Substitutions in a nanobody modelled against an SCP2 domain-containing protein

The target was an SCP2 domain-containing protein from Obtectomera.

Target sequence: MGASQSEPVNISKAELVKRIKRRLSSVDVQKAKEVGGIFAFHVIKGTSVYSWTLDLNAVTVYEGEPEDEPDTVFTLTEHYFKQLVQGKEDPRSIMQAGRCSVTGDIMRAMKLEPYIRLD

Starting nanobody, numbered sequentially along the chain: EVQLQESGGGLVQAGGSLRLSCAASGRTFSIILMGWFRQAPGKEREFVAEIMIRTGDTYYADSVKGRFTISRDNAKNTVYLQMNSLKPEDTAVYYCAALALGGRFTSYWGQGTQVTVSS

Computed backbone of the complex, before any changes:
Amino acid sequence: MGASQSEPVNISKAELVKRIKRRLSSVDVQKAKEVGGIFAFHVIKGTSVYSWTLDLNAVTVYEGEPEDEPDTVFTLTEHYFKQLVQGKEDPRSIMQAGRCSVTGDIMRAMKLEPYIRLD
Amino acid sequence: EVQLQESGGGLVQAGGSLRLSCAASGRTFSIILMGWFRQAPGKEREFVAEIMIRTGDTYYADSVKGRFTISRDNAKNTVYLQMNSLKPEDTAVYYCAALALGGRFTSYWGQGTQVTVSS
């Protein structure tokens, strides 16, 4: 039944970033800093692209591009981004299917799920 | 750069069908999606349908689901919009659009093709 056009929770992009910020307040900060790095997400909605950045050096998230060059850049549609942050899709499955492009430090990227998943 | 050329617009009776085509030329390797938007007089441009070039994943506006189908020609960087069960409210200029990633994200737009649905 999970049609891609009908989401169980209709969350705006600003709300997604806000929820990720709340998630980050509950993580093990020392472990997050051991992963480290700056991760840029390019999320496609129609022909528009919006960006947000996860900074595991400072353990924070914000809208927009990072000021410094990111260690990893992710590109994916808003549909898959929402599924990823809602825990409805496995990051490896999305990447293997070619539905998320990853450039830069892929090894570090594999450690990100605990820091971006809403729940 | 990328150039987009629409064709297939015209006048059709309500309940009829039309097929729009959009051929991309130029740096087509960099295109990651193509799609259709429409604009009726006095209204804002609205999303209709899009297709991800690499995966074939498709997305539709609610107002056209079940009536319109986007597809692509594997060989030619051409997408089609099959429009069935047309209604007078589908009357608009239909624009082809592409999102490309070269060094940066760039959107490209065709000049548009008129679709008029008479009752």

All structures and statements about binding here came from computation, not from experimental measurement.

The first trial took the starting nanobody as the template and changed Phe29 to Asp in CDR1 and Thr55 to Gly in CDR2. Phe29 had no stable contact with the target, while Thr55 grazed target Ala97, Gly98 and Arg99. Predicted affinity fell sharply, and the variant could not be placed reliably. The old contacts did not explain this, although either residue may have helped shape its loop.

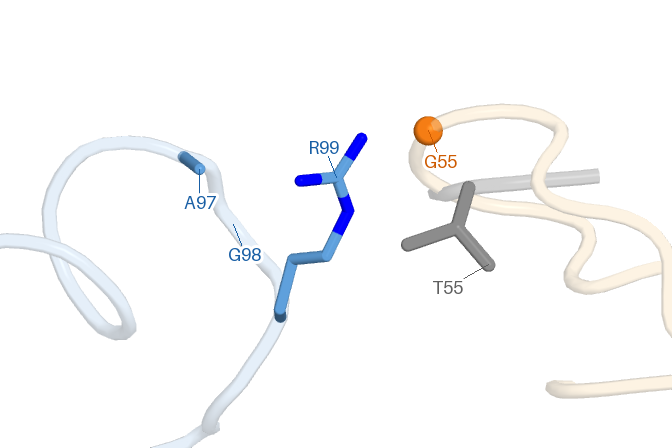
Thr55 to Gly beside target Ala97, Gly98 and Arg99, with old side chains gray, new ones orange and target residues blue in all close-ups. These views use one predicted model apiece and draw its polar contacts as dashes; the discussion ignores those that don't recur across predictions.

Trial 2 changed Tyr59 to Gly in CDR2 and Ser107 to His in CDR3. Tyr59 rested against His79 on a target helix, and Ser107 brushed target Thr47. Predicted affinity was much lower, with no dependable binding mode. Glycine removed a large, mostly hydrophobic surface from beside the helix, and histidine may have been too bulky at 107.

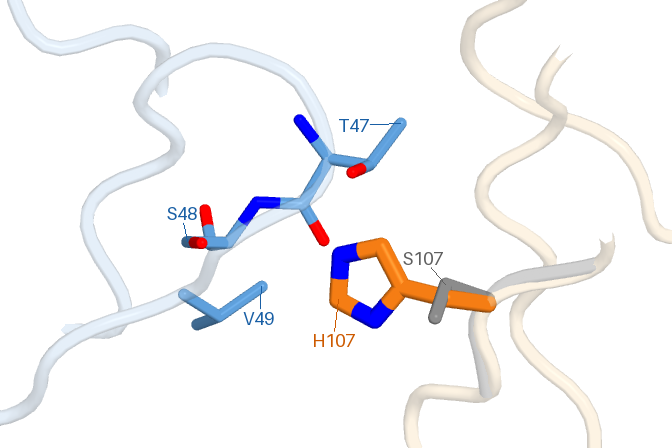
Ser107 to His near target Thr47, Ser48 and Val49.

Trial 3 combined Thr55 to Lys with Leu99 to His. Thr55 lay at the margin of the interface, whereas Leu99 in CDR3 sat against target Ile44, Thr47 and Val49. A large fall in predicted affinity followed, and the complex was poorly defined. A polar ring was probably a poor match for this largely aliphatic patch, and the lysine may also have been repelled by target Arg99.

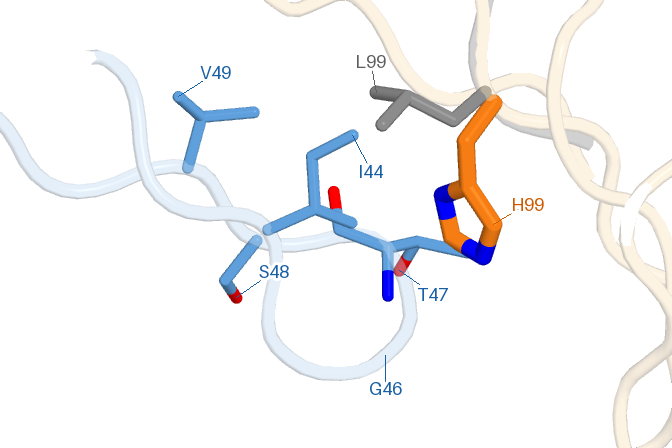
Leu99 to His with target Ile44, Thr47 and Val49.

Trial 4 substituted Asp57 to Lys in CDR2 and Phe105 to Met in CDR3. Asp57 formed a salt bridge with target Arg99, and Phe105 covered the target strand residues His42, Val49 and Thr75. Predicted affinity fell steeply, leaving no credible pose. Lysine would put like charges in place of the salt bridge, while flexible methionine lacks the flat face of an aromatic ring. Either could have been responsible.

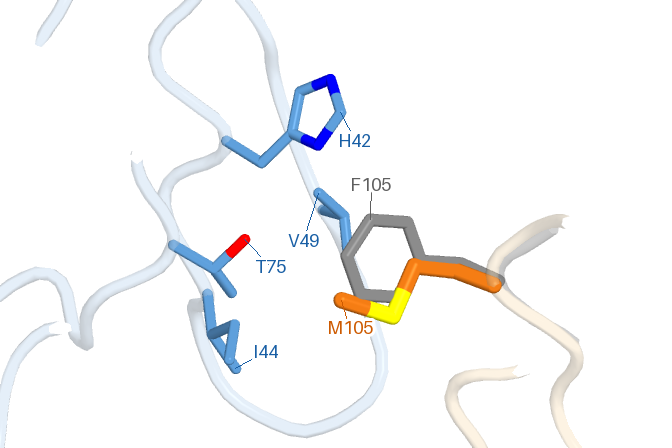
Phe105 to Met with target His42, Ile44, Val49 and Thr75.

In trial 5, Thr55 to Ile accompanied Leu99 to Ile. The threonine lightly touched the target around Gly98, and the leucine occupied the Ile44 and Val49 patch. Predicted affinity was far lower and the binding mode uncertain. Isoleucine is as hydrophobic as leucine but branches nearer the backbone, so shape may have mattered at 99, although the change at 55 could not be excluded.

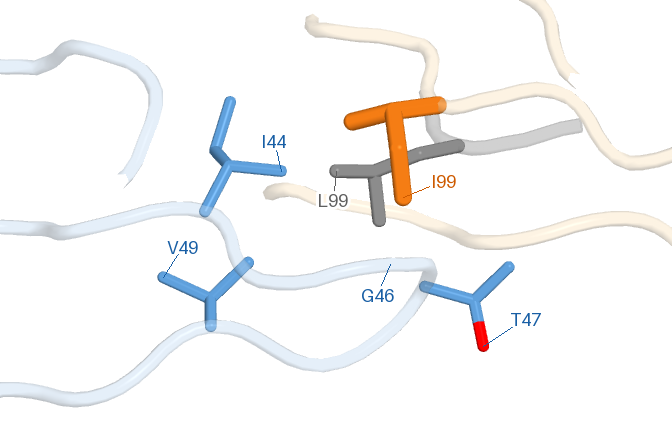
Leu99 to Ile with target Ile44, Gly46, Thr47 and Val49.

Trial 6 changed Leu33 to Val in CDR1 and Leu99 to Phe. Both leucines faced target Ile44 and Thr47, Leu33 only glancingly and Leu99 closely. The pair lowered predicted affinity greatly, and no reliable complex emerged. Shrinking one side chain evidently did not offset enlarging the other, which suggested that the patch needed a particular fit as well as hydrophobicity.

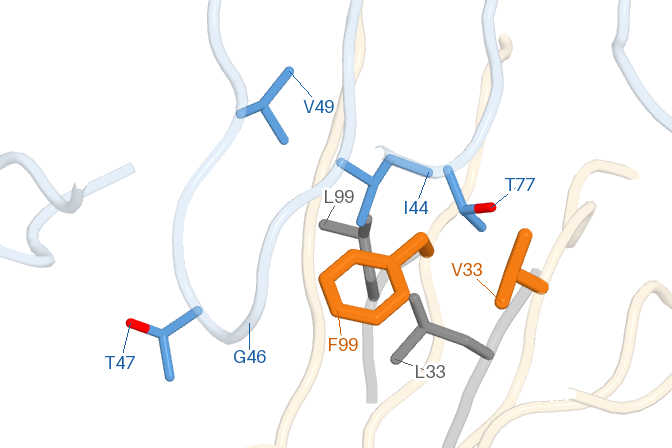
Leu33 to Val and Leu99 to Phe around target Ile44, Gly46, Thr47 and Val49.

Trial 7 made two CDR2 substitutions, Arg54 to Thr and Asp57 to Gln. Arg54 hydrogen-bonded to the backbone of target Gly98, next to the Arg99 that paired with Asp57. Predicted affinity dropped heavily, and the nanobody had no well-defined position. Threonine was probably too short to reach that backbone, and neutral glutamine could not form a salt bridge.

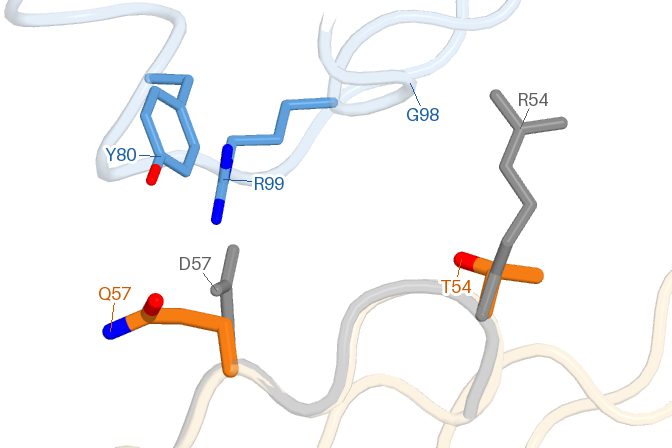
Arg54 to Thr and Asp57 to Gln near target Tyr80, Gly98 and Arg99.

Trial 8 changed Ala97 to Tyr and Ser107 to Tyr in the nanobody's CDR3. Each small side chain made only marginal contact with target Thr47. The result was a much lower predicted affinity, without a trustworthy pose. The added rings may have crowded the target loop carrying Thr47, since a light contact need not mean spare room.

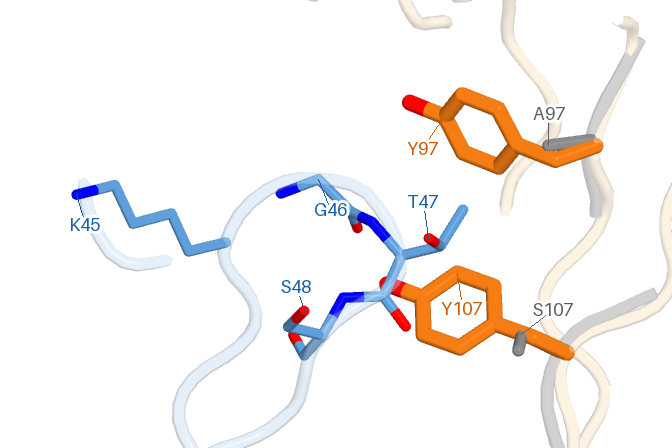
Ala97 to Tyr and Ser107 to Tyr beside target Lys45, Gly46, Thr47 and Ser48.

Trial 9 paired Met52 to Lys with Asp57 to Ser. Met52 in CDR2 lay against Thr77 on a target strand, and Asp57 supplied the charge opposite target Arg99. Again predicted affinity fell by a wide margin, and the placement was unreliable. A likely reason was that CDR2 lost both a nonpolar contact and its acidic partner for the arginine.

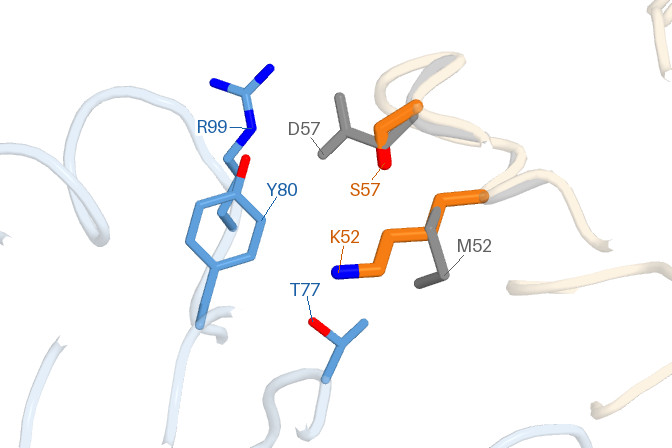
Met52 to Lys and Asp57 to Ser with target Thr77, Tyr80 and Arg99.

Trial 10 substituted Tyr59 to Phe and Phe105 to Tyr. Tyr59 leaned on target His79, and Phe105 on target His42, Val49 and Thr75. Predicted affinity rose, and this variant became the template. Phe59 contacted target Thr77 and Tyr80 as well as His79, while Tyr105 stayed against His42 and Val49 and gained a hydrogen bond to His42. The helix side plausibly preferred a plain hydrophobic ring and the strand side a ring with a polar tip, but their contributions were not separated.

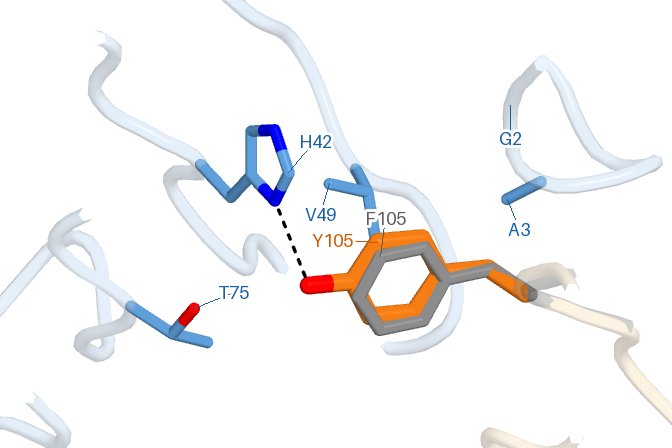
Phe105 to Tyr with target His42, Val49 and Thr75.

On this template, trial 11 changed Met52 to Asn and Ser107 to Asn. Met52 had provided the contact with target Thr77, and Ser107 skimmed target Thr47. Predicted affinity was far lower, and the model did not settle on a pose. Like lysine, asparagine may have been too polar to replace methionine, and at 107 it added bulk near the target loop.

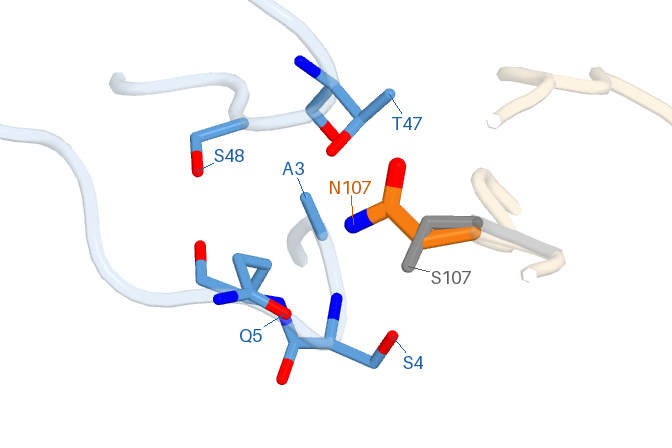
Ser107 to Asn near target Ser4, Gln5, Thr47 and Ser48.

Trial 12 introduced Ala98 to Thr and Tyr108 to Asn in CDR3. Ala98 made slight contact with target Thr47, and Tyr108 had no persistent target contact. Predicted affinity rose sharply, and both substitutions were carried into the template. Thr98 still only grazed Thr47, but Asn108 lay against target Ser6 and hydrogen-bonded to it.

The pose also shifted toward an interface that included the target's N-terminal segment. Nanobody Leu4 gained a backbone hydrogen bond to target Ser4, Leu99 reached target Val9, and Arg104 met target Pro8. In this pose, nanobody residues 105 and 107 paired backbone to backbone with target Val9 and Glu7, respectively. A small amide at 108 may have let the segment lie along CDR3 like an added strand, though Thr98 may have contributed.

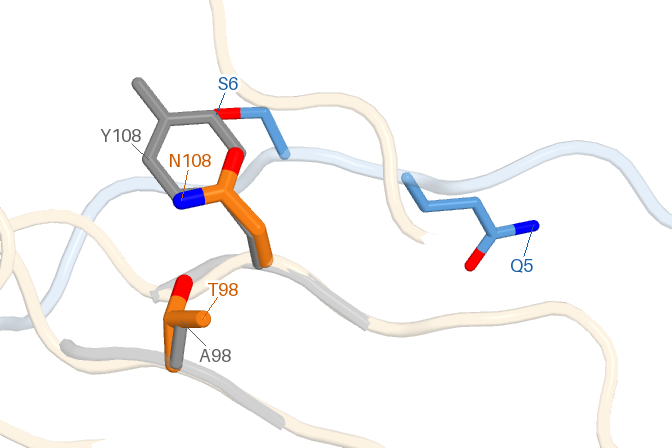
Ala98 to Thr and Tyr108 to Asn with target Gln5 and Ser6.

Trial 13 changed Phe59 to His and Thr106 to Phe. Phe59 now rested on target Thr77 and His79, and Thr106 in CDR3 ran loosely alongside target Ser6 to Val9. There was a large fall in predicted affinity, and no convincing complex. Histidine kept a ring at 59 but was perhaps too small and polar, while phenylalanine at 106 may have obstructed the N-terminal segment.

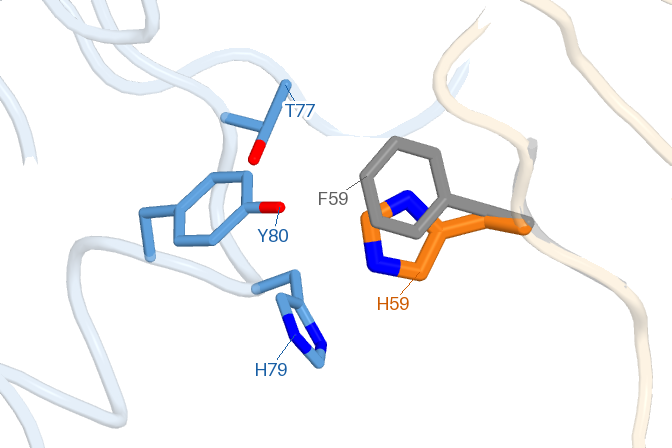
Phe59 to His with target Thr77, His79 and Tyr80.

Trial 14 combined Thr106 to Ile with Ser107 to Ala. Thr106 brushed the target's N-terminal segment, and the backbone of Ser107 hydrogen-bonded to that of target Glu7. Predicted affinity was essentially unchanged, and the template was retained. Ile106 made the same light contacts, and Ala107 kept the backbone bond. Neither hydroxyl appeared necessary, provided that residue 107 remained small.

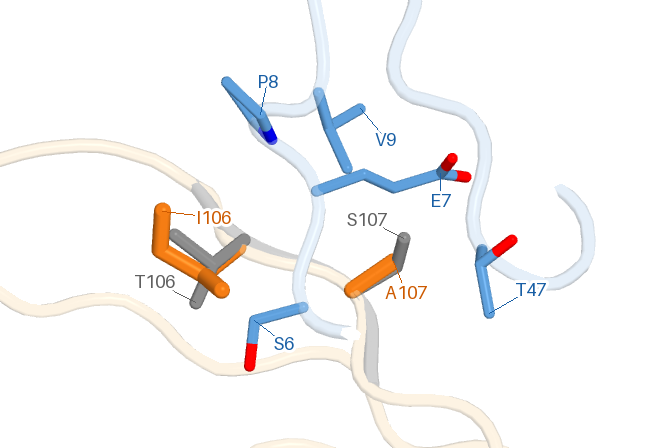
Thr106 to Ile and Ser107 to Ala along target Ser6, Glu7, Pro8 and Val9.

Trial 15 substituted Leu33 to Gly and Leu99 to Phe. Leu33 skirted target Ile44, Gly46 and Thr47, while Leu99 sat among target Val9, Ile44, Thr47 and Val49. Predicted affinity fell markedly, and the pose was undetermined. Removing the side chain at 33 did not rescue phenylalanine at 99, which again suggested a preference for leucine's shape at one or both positions.

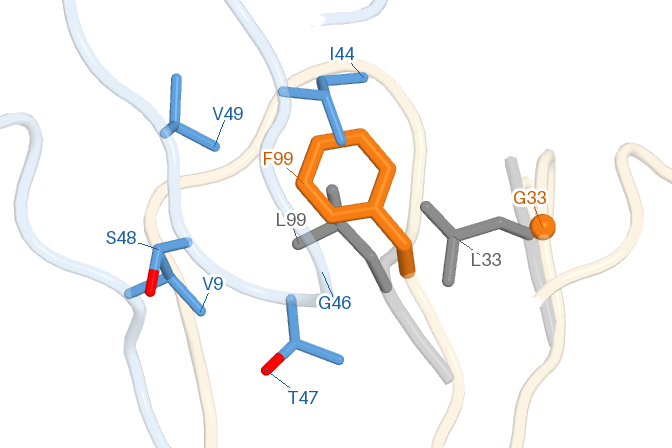
Leu33 to Gly and Leu99 to Phe with target Val9, Ile44, Thr47 and Val49.

In trial 16, Leu33 to Phe came with Asn108 to Gly. Leu33 lay at the edge of the target's Gly46 loop, and Asn108 hydrogen-bonded to target Ser6. Predicted affinity was much lower, with no secure placement. Glycine could not supply the amide that met Ser6, and phenylalanine may have fitted poorly in the space leucine had filled.

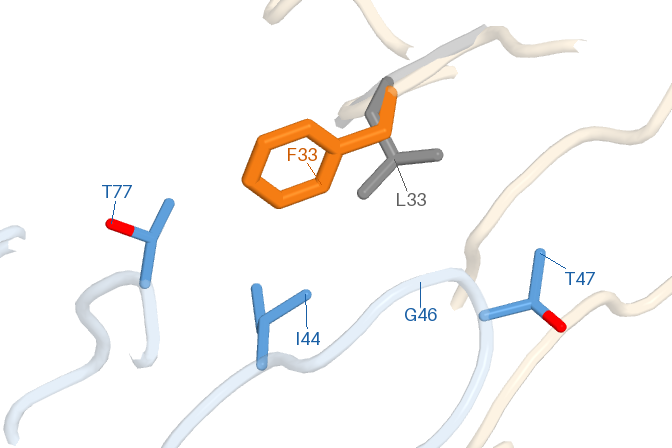
Leu33 to Phe with target Ile44, Gly46, Thr47 and Thr77.

Trial 17 changed Tyr105 to Phe and Thr106 to Val. Tyr105 contacted target Val9, Ile11, His42 and Val49, hydrogen-bonded to His42 and Thr75, and paired with the Val9 backbone. Thr106 only brushed target Ser6 to Val9. Predicted affinity fell sharply. The pose shifted, leaving Phe105 against just His42 and Val49, and Val106 without a lasting contact. Nanobody Leu4, Phe59 and Leu99 also lost their contacts with target Ser4, Thr77 and Val9, respectively. Because isoleucine had been tolerated at 106, the missing tyrosine hydroxyl was the likelier cause.

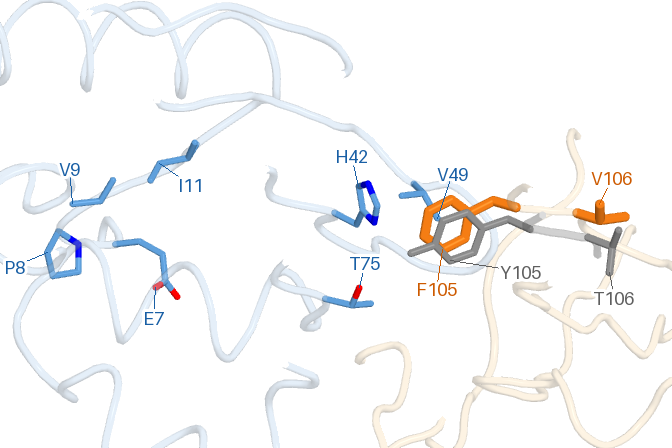
Tyr105 to Phe and Thr106 to Val with target Val9, Ile11, His42, Val49 and Thr75.

Trial 18 substituted Tyr105 to Lys and Ser107 to Asp. Tyr105 bridged the target's N-terminal segment and the strands around His42, and Ser107 paired with the backbone of target Glu7. Predicted affinity was far below that of the template, and no clear binding mode remained. Lysine probably could not replace the ring in its hydrophobic surroundings, and aspartate brought added bulk and a negative charge near Glu7.

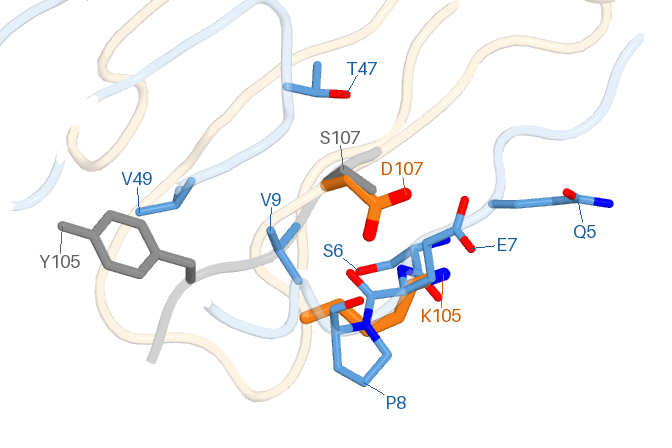
Tyr105 to Lys and Ser107 to Asp with target Glu7, Pro8, Val9 and Val49.

Trial 19 changed Phe59 to Lys and Ser107 to Phe. Phe59 covered target Thr77 and His79, while Ser107 lay along target Glu7. The substitutions lowered predicted affinity substantially, and the complex could not be modelled with confidence. Lysine removed the hydrophobic ring at 59, and phenylalanine was likely too large at 107.

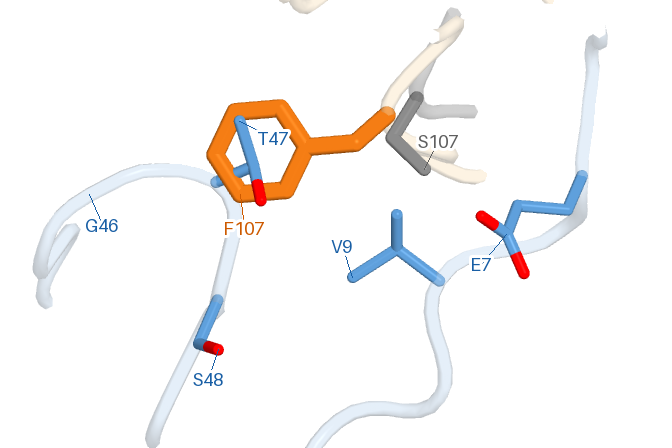
Ser107 to Phe near target Glu7, Val9, Gly46 and Thr47.

The best design was the template from trial 12, carrying Tyr59 to Phe, Ala98 to Thr, Phe105 to Tyr and Tyr108 to Asn. Its predicted affinity was far higher than that of the starting nanobody, although confidence in the modelled interface was only moderate.

Final sequence: EVQLQESGGGLVQAGGSLRLSCAASGRTFSIILMGWFRQAPGKEREFVAEIMIRTGDTFYADSVKGRFTISRDNAKNTVYLQMNSLKPEDTAVYYCATLALGGRYTSNWGQGTQVTVSS

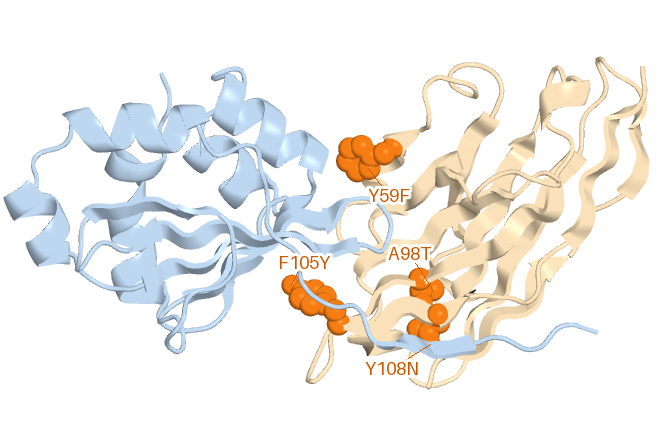
The whole final complex, with the target pale blue, the nanobody pale orange and the side chains that differ from the start as orange spheres.

The predictions favored a CDR3 that covered the target's strands while pairing with its N-terminal segment. That meant leucine at 99 against target Val9, Ile44, Thr47 and Val49, and tyrosine at 105, its hydroxyl available to target His42 and Thr75. They also favored a small residue at 107 opposite target Glu7, and asparagine at 108 for target Ser6, together with threonine at 98. Framework Leu4, Trp109 and Gln111 extended the contact along the target's N terminus, and Phe37 met target Gly46 and Thr47. In CDR2, the predictions favored methionine at 52 and phenylalanine at 59 against the target surface around Thr77 and His79, with aspartate at 57 for target Arg99 and Tyr80.

Because substitutions came in pairs, the individual preferences remained inferences. On that basis, the predictions argued against replacing Leu33 or Leu99 even with other hydrophobic residues, altering Thr55, removing the charge at 57, putting lysine or small polar residues at 52 or 59, losing the ring or hydroxyl at 105, and placing anything larger than serine at 107.